# A minibinder for an anticodon-binding domain

The binder covers a target surface made of one helix, the edge of a strand and several loops, where hydrophobic and charged side chains lie close together. The target is an anticodon-binding domain-containing protein from Alphaproteobacteria, and the minibinder has 79 residues and three helices. All structures and binding changes here are computational predictions, not laboratory observations.

Target sequence: MTTASIIWPDAIAPFRAGILNLRQNDPATDKICDALHDKFDADCLYDDREERAGAKFAEADLMGHPWQIIVGPRGAAAGQVELKRRATGERFELSVEDALAKVLA

Starting binder: GNHNGYSYEDEIEDGRQSVEAIKFILANGKPPPGLSKARVRKLIKIARYLLTSSIKEKWPPAVIAMYRRLYEYLLRLAQ

This is the structural model for those sequences.
Amino acid sequence: MTTASIIWPDAIAPFRAGILNLRQNDPATDKICDALHDKFDADCLYDDREERAGAKFAEADLMGHPWQIIVGPRGAAAGQVELKRRATGERFELSVEDALAKVLA
Amino acid sequence: GNHNGYSYEDEIEDGRQSVEAIKFILANGKPPPGLSKARVRKLIKIARYLLTSSIKEKWPPAVIAMYRRLYEYLLRLAQ
């Protein structure tokens, strides 16, 4: 059995989703991330560090959250987020509401 | 290059290289060929975050132990 990386099944994952803020202190980005964090509460790991996006991507991938919700300033300005399904590698660009519906389904 | 926004292509590639290096170390118990000192320093920061976050969030002990072994290995590799 390899342990090269973890991909958590939805039922036992420590967090259902990682929320990655790619532009801290950008009002639109922060607002969307705060709304997502409020909705998930303890069921997400919210990464709002002033850290490079590459490190955030690597850490989220290695932690193996079932979902990643990635919020950058351009997407946030349009009310859009990127959603990634860790197990399949599927990526979606969705409204905040549609991303929530997909993760919570 | 993007205007009125930004591109994460370089950051995505940098992150991917770090993930692949860590996966290689975990699978093989040794670093991939050509692993630079600069990359090792990035991996230490990543492993530190994995370890401290997992402890803070009380993740399963086996996972915390795996992150601890990775972090300690990378520190030795940097010496």
């Amino acid at each position: 059995m390899t342990t090269a990386s973890i991909i958590w099944p939805d039922a036992i994952a420590p967090f259902r989703a990682g929320i990655l803020n790619l532009r801290q202190n950008d009002p639109a980005t922060d607002k969307i991330c705060d709304a997502l964090h409020d909705k998930f509460d303890a069921d997400c790991l919210y990464d709002d560090r002033e850290e490079r996006a590459g490190a955030k991507f690597a850490e989220a991938d290695l932690m193996g959250h079932p979902w990643q919700i990635i919020v950058g300033p351009r997407g946030a300005a349009a009310g859009q987020v990127e959603l990634k399904r860790r197990a399949t590698g599927e990526r979606f660009e969705l409204s905040v509401e549609d991303a929530l519906a997909k993760v919570l389904a | 290059g993007n205007h009125n926004g930004y591109s994460y292509e370089d950051e995505i590639e940098d992150g991917r290289q770090s993930v692949e290096a860590i996966k290689f170390i975990l699978a093989n118990g040794k670093p991939p060929p050509g692993l630079s000192k600069a990359r090792v320093r990035k991996l230490i920061k990543i492993a530190r975050y994995l370890l401290t976050s997992s402890i803070k969030e009380k993740w399963p002990p086996a996972v915390i132990a795996m992150y601890r072994r990775l972090y300690e290995y990378l520190l030795r590799l940097a010496q």

Each variant is made from the current lead, the best design so far, and compared with it.

## Along the target helix and strand

Problem: Binder Glu11 touches target Arg52 and Ala53, forms a salt bridge with Arg52 and hydrogen-bonds to the Gly54 backbone. Binder Val19 rests against target Ala58, Asp61 and Leu62. What does E11K/V19M do?

Solution: Predicted binding is far weaker, with no reliable placement of the binder, so the starting design stays. Lysine may repel Arg52, or methionine may crowd the target helix; their effects cannot be separated.

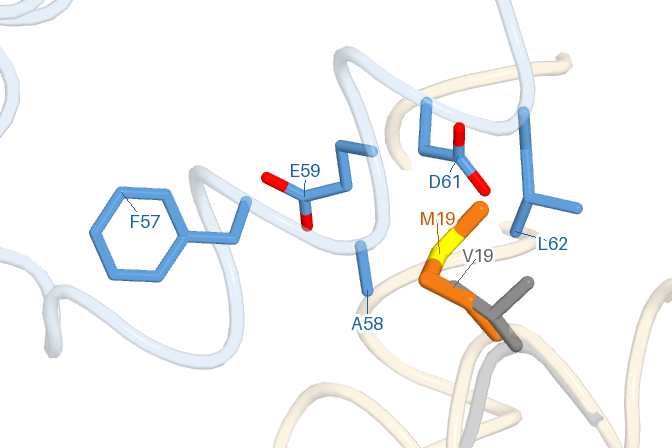
V19M overlaid on the earlier pose, with the old side chain gray, the new one orange and target residues, including Ala58, Asp61 and Leu62, blue. Here and below, any dashes link polar atoms that lie close in one sampled model; some don't hold up in repeat predictions, and the text doesn't count them.

Problem: Binder Ser53, in helix 2, only grazes target Met63. How does S53I fare?

Solution: The modelled interface improves, and this variant becomes the current lead. Ile53 settles against target Leu45 and Met63, while binder Tyr49 also reaches Met63. The larger, nonpolar side chain probably covers a hydrophobic patch that serine leaves open.

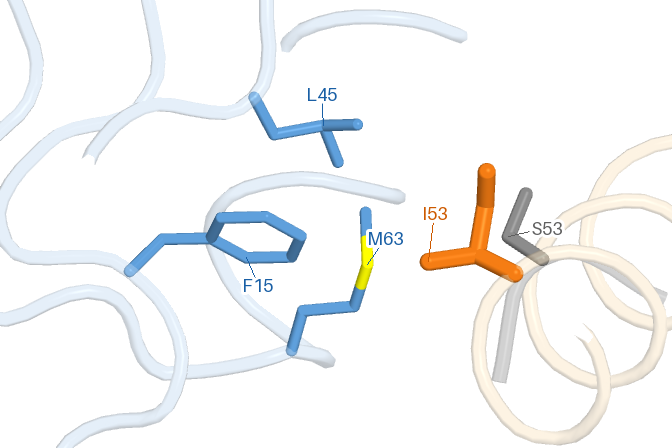
S53I beside target Phe15, Leu45 and Met63.

Problem: Binder Val19, in helix 1, faces target Ala58, Asp61 and Leu62. What follows from V19N?

Solution: Computed binding goes up, and the swap is carried forward. Asn19 still touches Ala58 and Leu62 and hydrogen-bonds to Asp61, which also gains a salt bridge with binder Lys23. Binder Glu11 loses some contacts, but giving the target's aspartate polar partners seems to outweigh that.

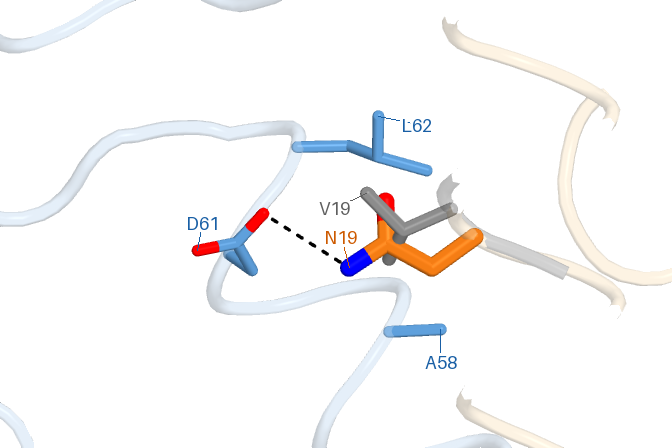
V19N with target Ala58, Asp61 and Leu62.

Problem: Binder Glu57, at the end of helix 2, lies against target Phe15. What is the effect of E57Y?

Solution: By the model, this variant is more likely to bind, and it becomes the current lead. Tyr57 contacts both Phe15 and target Leu45. An aromatic ring presumably suits these nonpolar neighbours better than a carboxylate does.

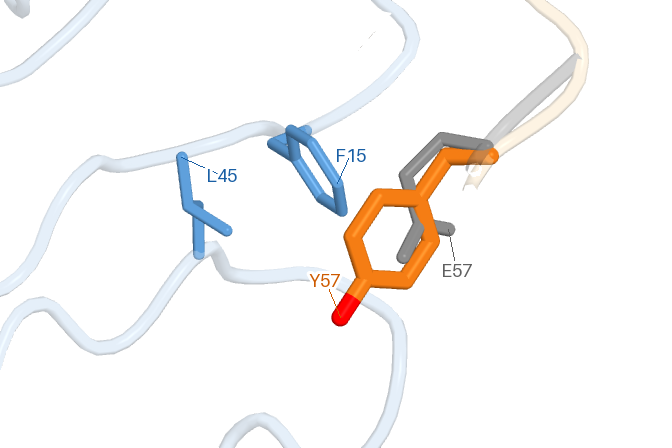
E57Y next to target Phe15 and Leu45.

Problem: Binder Ile12, in helix 1, touches target Ala53 and Phe57. How does I12L compare?

Solution: Predicted binding is about the same, so Ile12 stays. Leucine keeps the Phe57 contact and lets go of Ala53, which suggests that either hydrophobic shape can serve here.

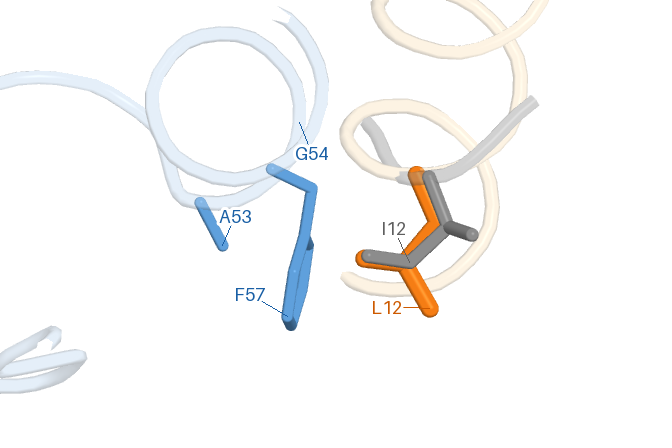
I12L near target Ala53, Gly54 and Phe57.

## The target loops and the adjoining helix

Problem: In the current lead, binder Glu11 touches target Arg52 and hydrogen-bonds to the Ala53 backbone. Binder Val63, in helix 3, rests on target Ile6 and Trp8. What happens with E11D/V63R?

Solution: Predicted binding is stronger, and both swaps are kept. Asp11 retains the glutamate's contacts and adds a hydrogen bond to the target's Gly54 backbone. Arg63 still lies on Ile6 and Trp8 while bonding to the backbone of target Ser5, Ile6 and Met63, and binder Tyr67 gains a bond to the target's Leu62 backbone. These added bonds plausibly explain the gain, though neither swap can be credited alone.

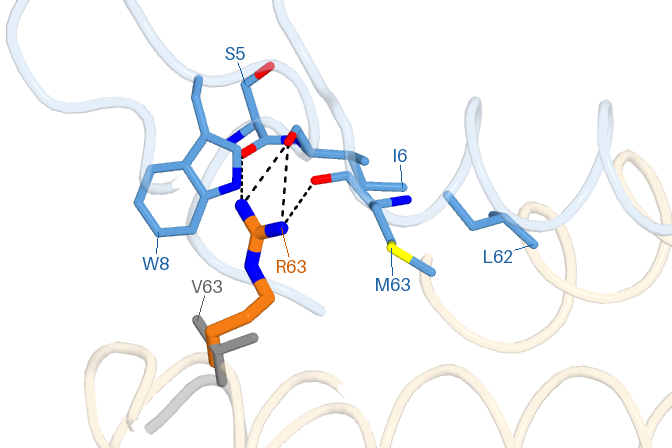
V63R among target Ser5, Ile6, Trp8, Leu62 and Met63.

Problem: Binder Trp59, in the loop after helix 2, sits among target Trp8, Pro14, Phe15, Met63 and His65. Where does W59A leave the design?

Solution: Computed binding goes down sharply, and Trp59 stays. Alanine makes no lasting contact with the target, and binder Arg63 loses its bond to target Ser5. A methyl group apparently cannot fill the space that the indole ring occupies.

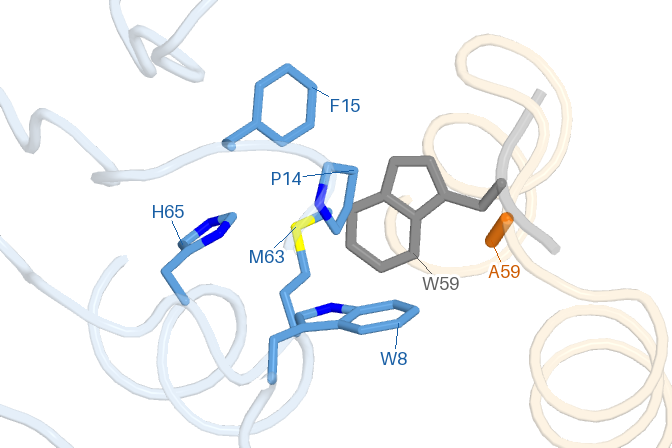
W59A with target Trp8, Pro14, Phe15, Met63 and His65.

Problem: Binder Tyr67, in helix 3, hydrogen-bonds to the backbone of target Leu62. What does Y67V bring?

Solution: The modelled interface deteriorates, so the swap is dropped. Valine touches target Ile7, but its side chain cannot form the hydrogen bond, and binder Leu50 and Ile53 lose contact with target Glu59 and Met63, respectively. Tyrosine's reach and hydroxyl probably both matter.

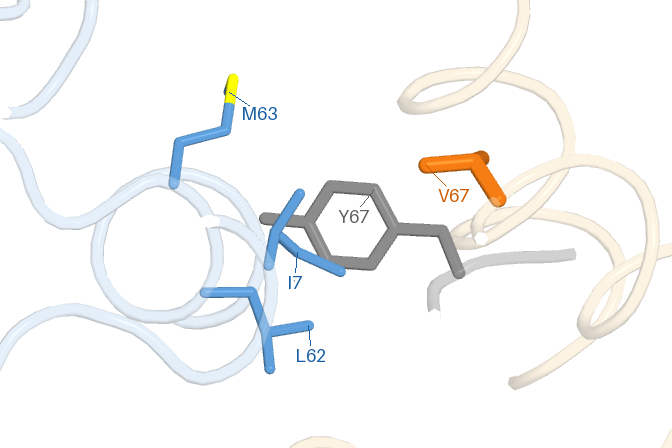
Y67V beside target Ile7, Leu62 and Met63.

Problem: Binder Gly15, in helix 1, lightly brushes target Gly54 and Ala58, while binder Trp59 contacts target Trp8, Pro14, Phe15, Met63 and His65. How does G15A/W59F perform?

Solution: The variant is far less likely to bind, by the model, and neither swap is kept. Ala15 presses on Gly54, Phe59 misses Trp8 and His65, and other contacts in and near the binder's helix 1 disappear. Crowding at position 15, the smaller ring at 59, or both could be responsible.

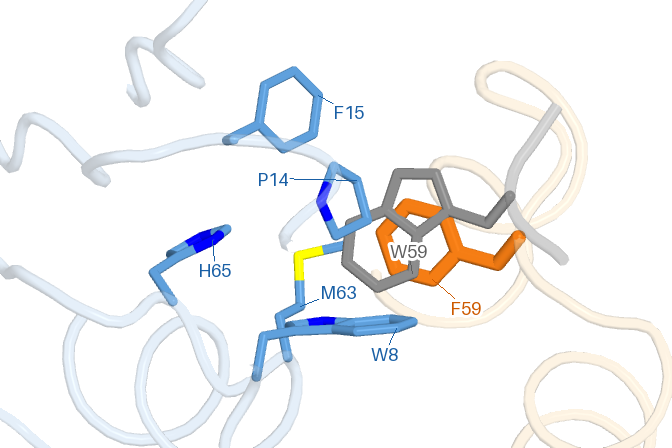
W59F among target Trp8, Pro14, Phe15, Met63 and His65.

## The face of the target helix

Problem: Binder Leu50, in helix 2, lies against target Glu59, Leu62 and Met63. What comes of L50M?

Solution: Computed binding hardly moves, and Leu50 stays. Methionine holds Leu62 and Met63 but not Glu59, and the salt bridge from binder Lys23 to target Asp61 is lost. Covering the nonpolar residues may be this position's main job.

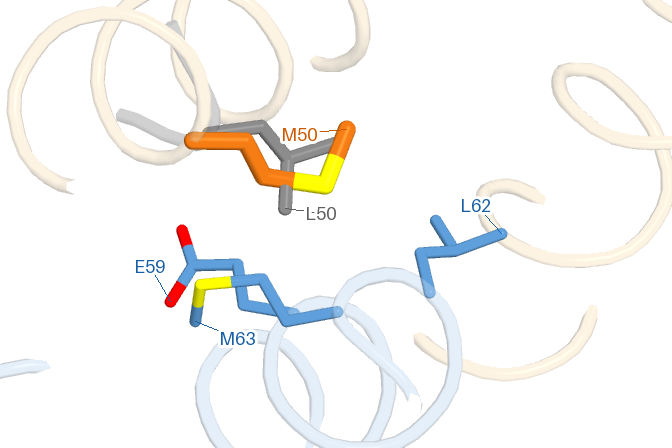
L50M against target Glu59, Leu62 and Met63.

Problem: Binder Asp11 touches target Arg52 and bonds to the backbone of Ala53 and Gly54. Binder Met66, in helix 3, has no consistent target contact. What does D11S/M66Q do?

Solution: Predicted binding is much weaker, with no dependable bound arrangement, and the current lead stands. Serine is shorter and uncharged, so it may fail to hold the start of the target helix. Gln66 could also disturb the binder's own fold, leaving the cause uncertain.

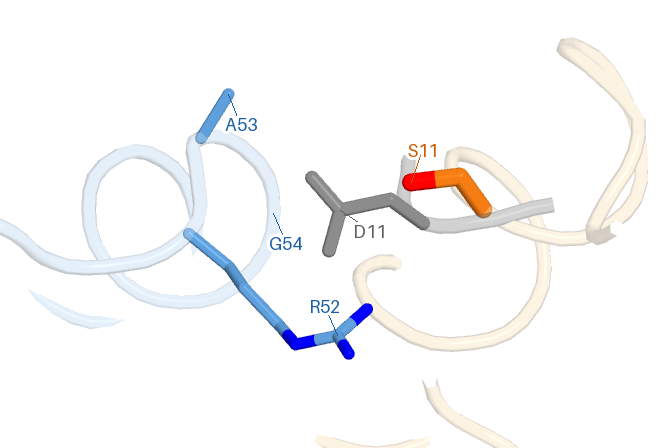
D11S overlaid on the earlier pose, with target Arg52, Ala53 and Gly54.

Problem: Binder Tyr6, in the loop before helix 1, leans on target Arg52, and binder Gly15 skims target Gly54 and Ala58. What is the result of Y6D/G15K?

Solution: Computed binding drops steeply, and both swaps are discarded. The model cannot place this binder with confidence. A long lysine may not fit where the helices approach so closely, although losing the tyrosine ring could contribute.

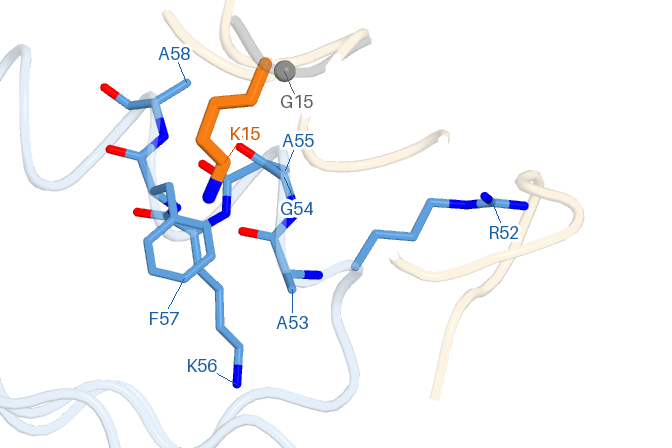
G15K overlaid on the earlier pose, with target residues Arg52 through Ala58.

Problem: Binder Gly15 makes only glancing contact with target Gly54 and Ala58. How does G15A fare alone?

Solution: The modelled interface deteriorates severely, so Gly15 stays. The binder shifts, leaving Ala15 in faint contact with target Phe15 and Met63, while binder Ile12 and Asn19 lose contacts along the target helix. Even a methyl group seems too much here. This swap could account for the G15A/W59F result, so the effect of Phe59 remains unknown.

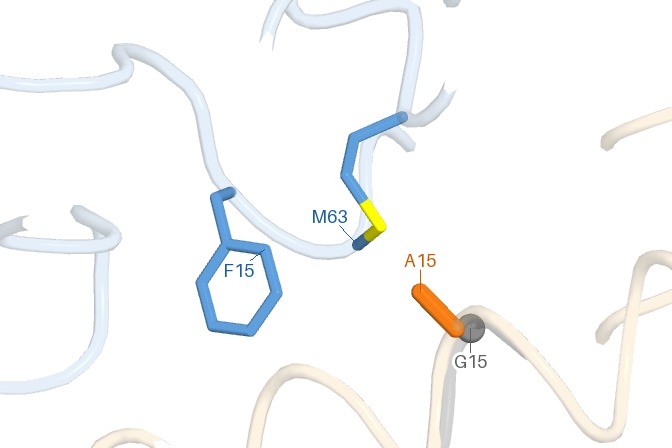
G15A with the old binder overlaid on the new pose, near target Phe15 and Met63.

## Around the target's Glu59 and Leu62

Problem: Binder Asp11 contacts target Arg52 and the backbone of Ala53 and Gly54. Binder Tyr49, in helix 2, lies across target Arg49, Glu59 and Met63. What happens with D11E/Y49D?

Solution: By the model, the variant is much less likely to bind; it has no trustworthy pose and is set aside. Earlier leads tolerate Glu11, so suspicion falls on Asp49, which removes the ring and may put a negative charge near target Glu59. That swap is not tested alone, however.

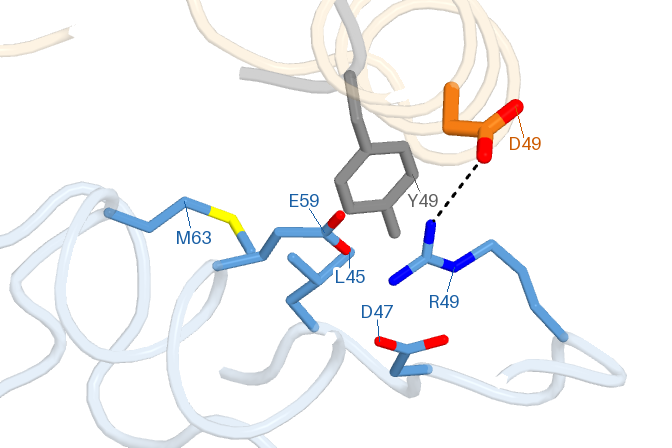
Y49D with target Leu45, Asp47, Arg49, Glu59 and Met63.

Problem: Binder Ile46, in helix 2, rests against target Glu59. How does I46T compare?

Solution: Predicted binding is essentially unchanged, and Ile46 remains. Threonine only brushes target Glu59 and Leu62. Elsewhere, binder Asp11 and Asp14 gain salt bridges with target Arg52, while binder Lys23 loses its bridge with target Asp61, so gains and losses may cancel.

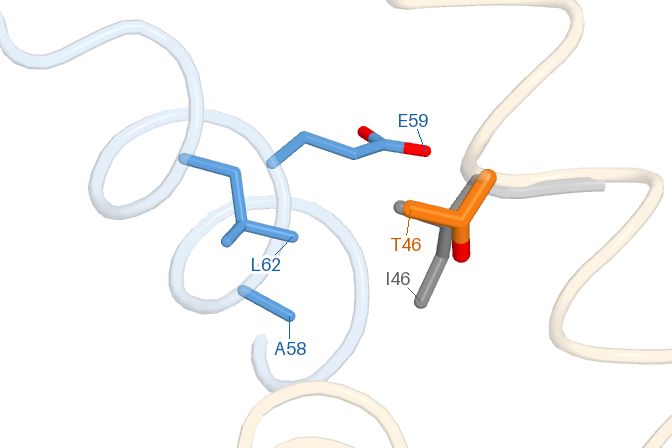
I46T near target Ala58, Glu59 and Leu62.

Problem: What if binder Ile46, with its contact to target Glu59, takes the swap I46N?

Solution: Computed binding stays about level, and the current lead is retained. Asn46 touches Glu59 and hydrogen-bonds to it. The bond may only repay the cost of taking polar groups out of water, and the position appears tolerant.

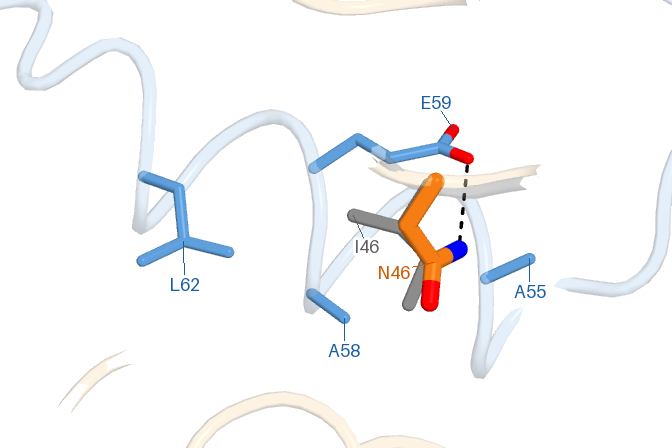
I46N beside target Ala55, Ala58, Glu59 and Leu62.

Problem: Binder Tyr67 reaches from helix 3 to hydrogen-bond with the target's Leu62 backbone. What does Y67E do?

Solution: Predicted binding is weaker, so Tyr67 stays. Glutamate finds no stable target contact, and binder Arg63 trades its backbone bond with target Ile6 for one with Leu62. Like valine, a charged glutamate has no side-chain donor for a backbone carbonyl, which may explain both results.

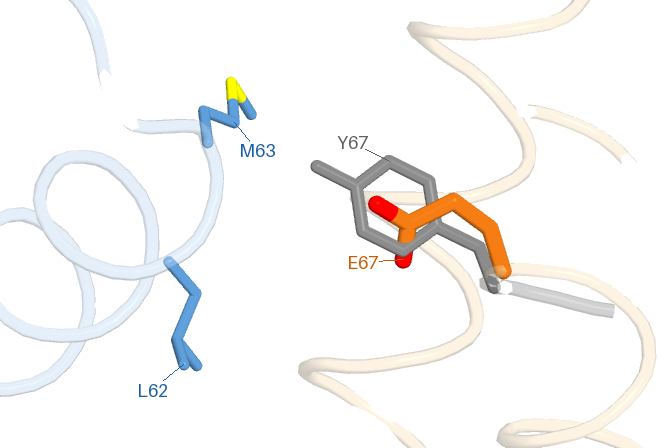
Y67E next to target Leu62 and Met63.

## What this target wants from a binder

The best design overall comes from the E11D/V63R variant and carries E11D/V19N/S53I/E57Y/V63R. Its predicted binding is far stronger than that of the start, and its interface is modelled with confidence.

Final binder: GNHNGYSYEDDIEDGRQSNEAIKFILANGKPPPGLSKARVRKLIKIARYLLTISIKYKWPPARIAMYRRLYEYLLRLAQ

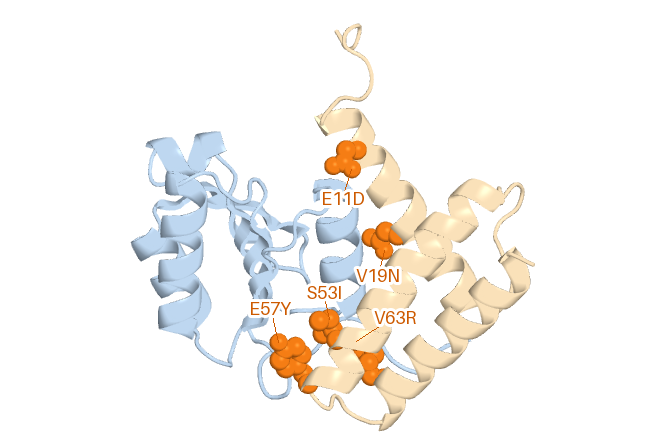
The whole final complex, with the target pale blue, the binder pale orange and the side chains that differ from the start as orange spheres.

The predictions favor hydrophobic cover for the target's Trp8, Phe15, Leu45, Leu62 and Met63. On the binder, that means tryptophan at 59, an aromatic ring at 57, and nonpolar side chains at 50 and 53, probably supported by tyrosine at 49.

Around this patch, they favor polar groups with well-placed partners. Binder Asn19 pairs with target Asp61, and binder Tyr67 bonds to the target backbone, as do Asp11 and Arg63, whose benefit is computed only as a pair. Binder positions 12 and 50 accept similar hydrophobic residues, and 46 accepts threonine or asparagine.

The predictions argue against adding a side chain at binder Gly15, cutting Trp59 down to alanine, or giving up the Tyr67 hydrogen bond. With less certainty, since the evidence comes from paired swaps, they also favor keeping an acidic residue at binder position 11 and avoiding one at 49.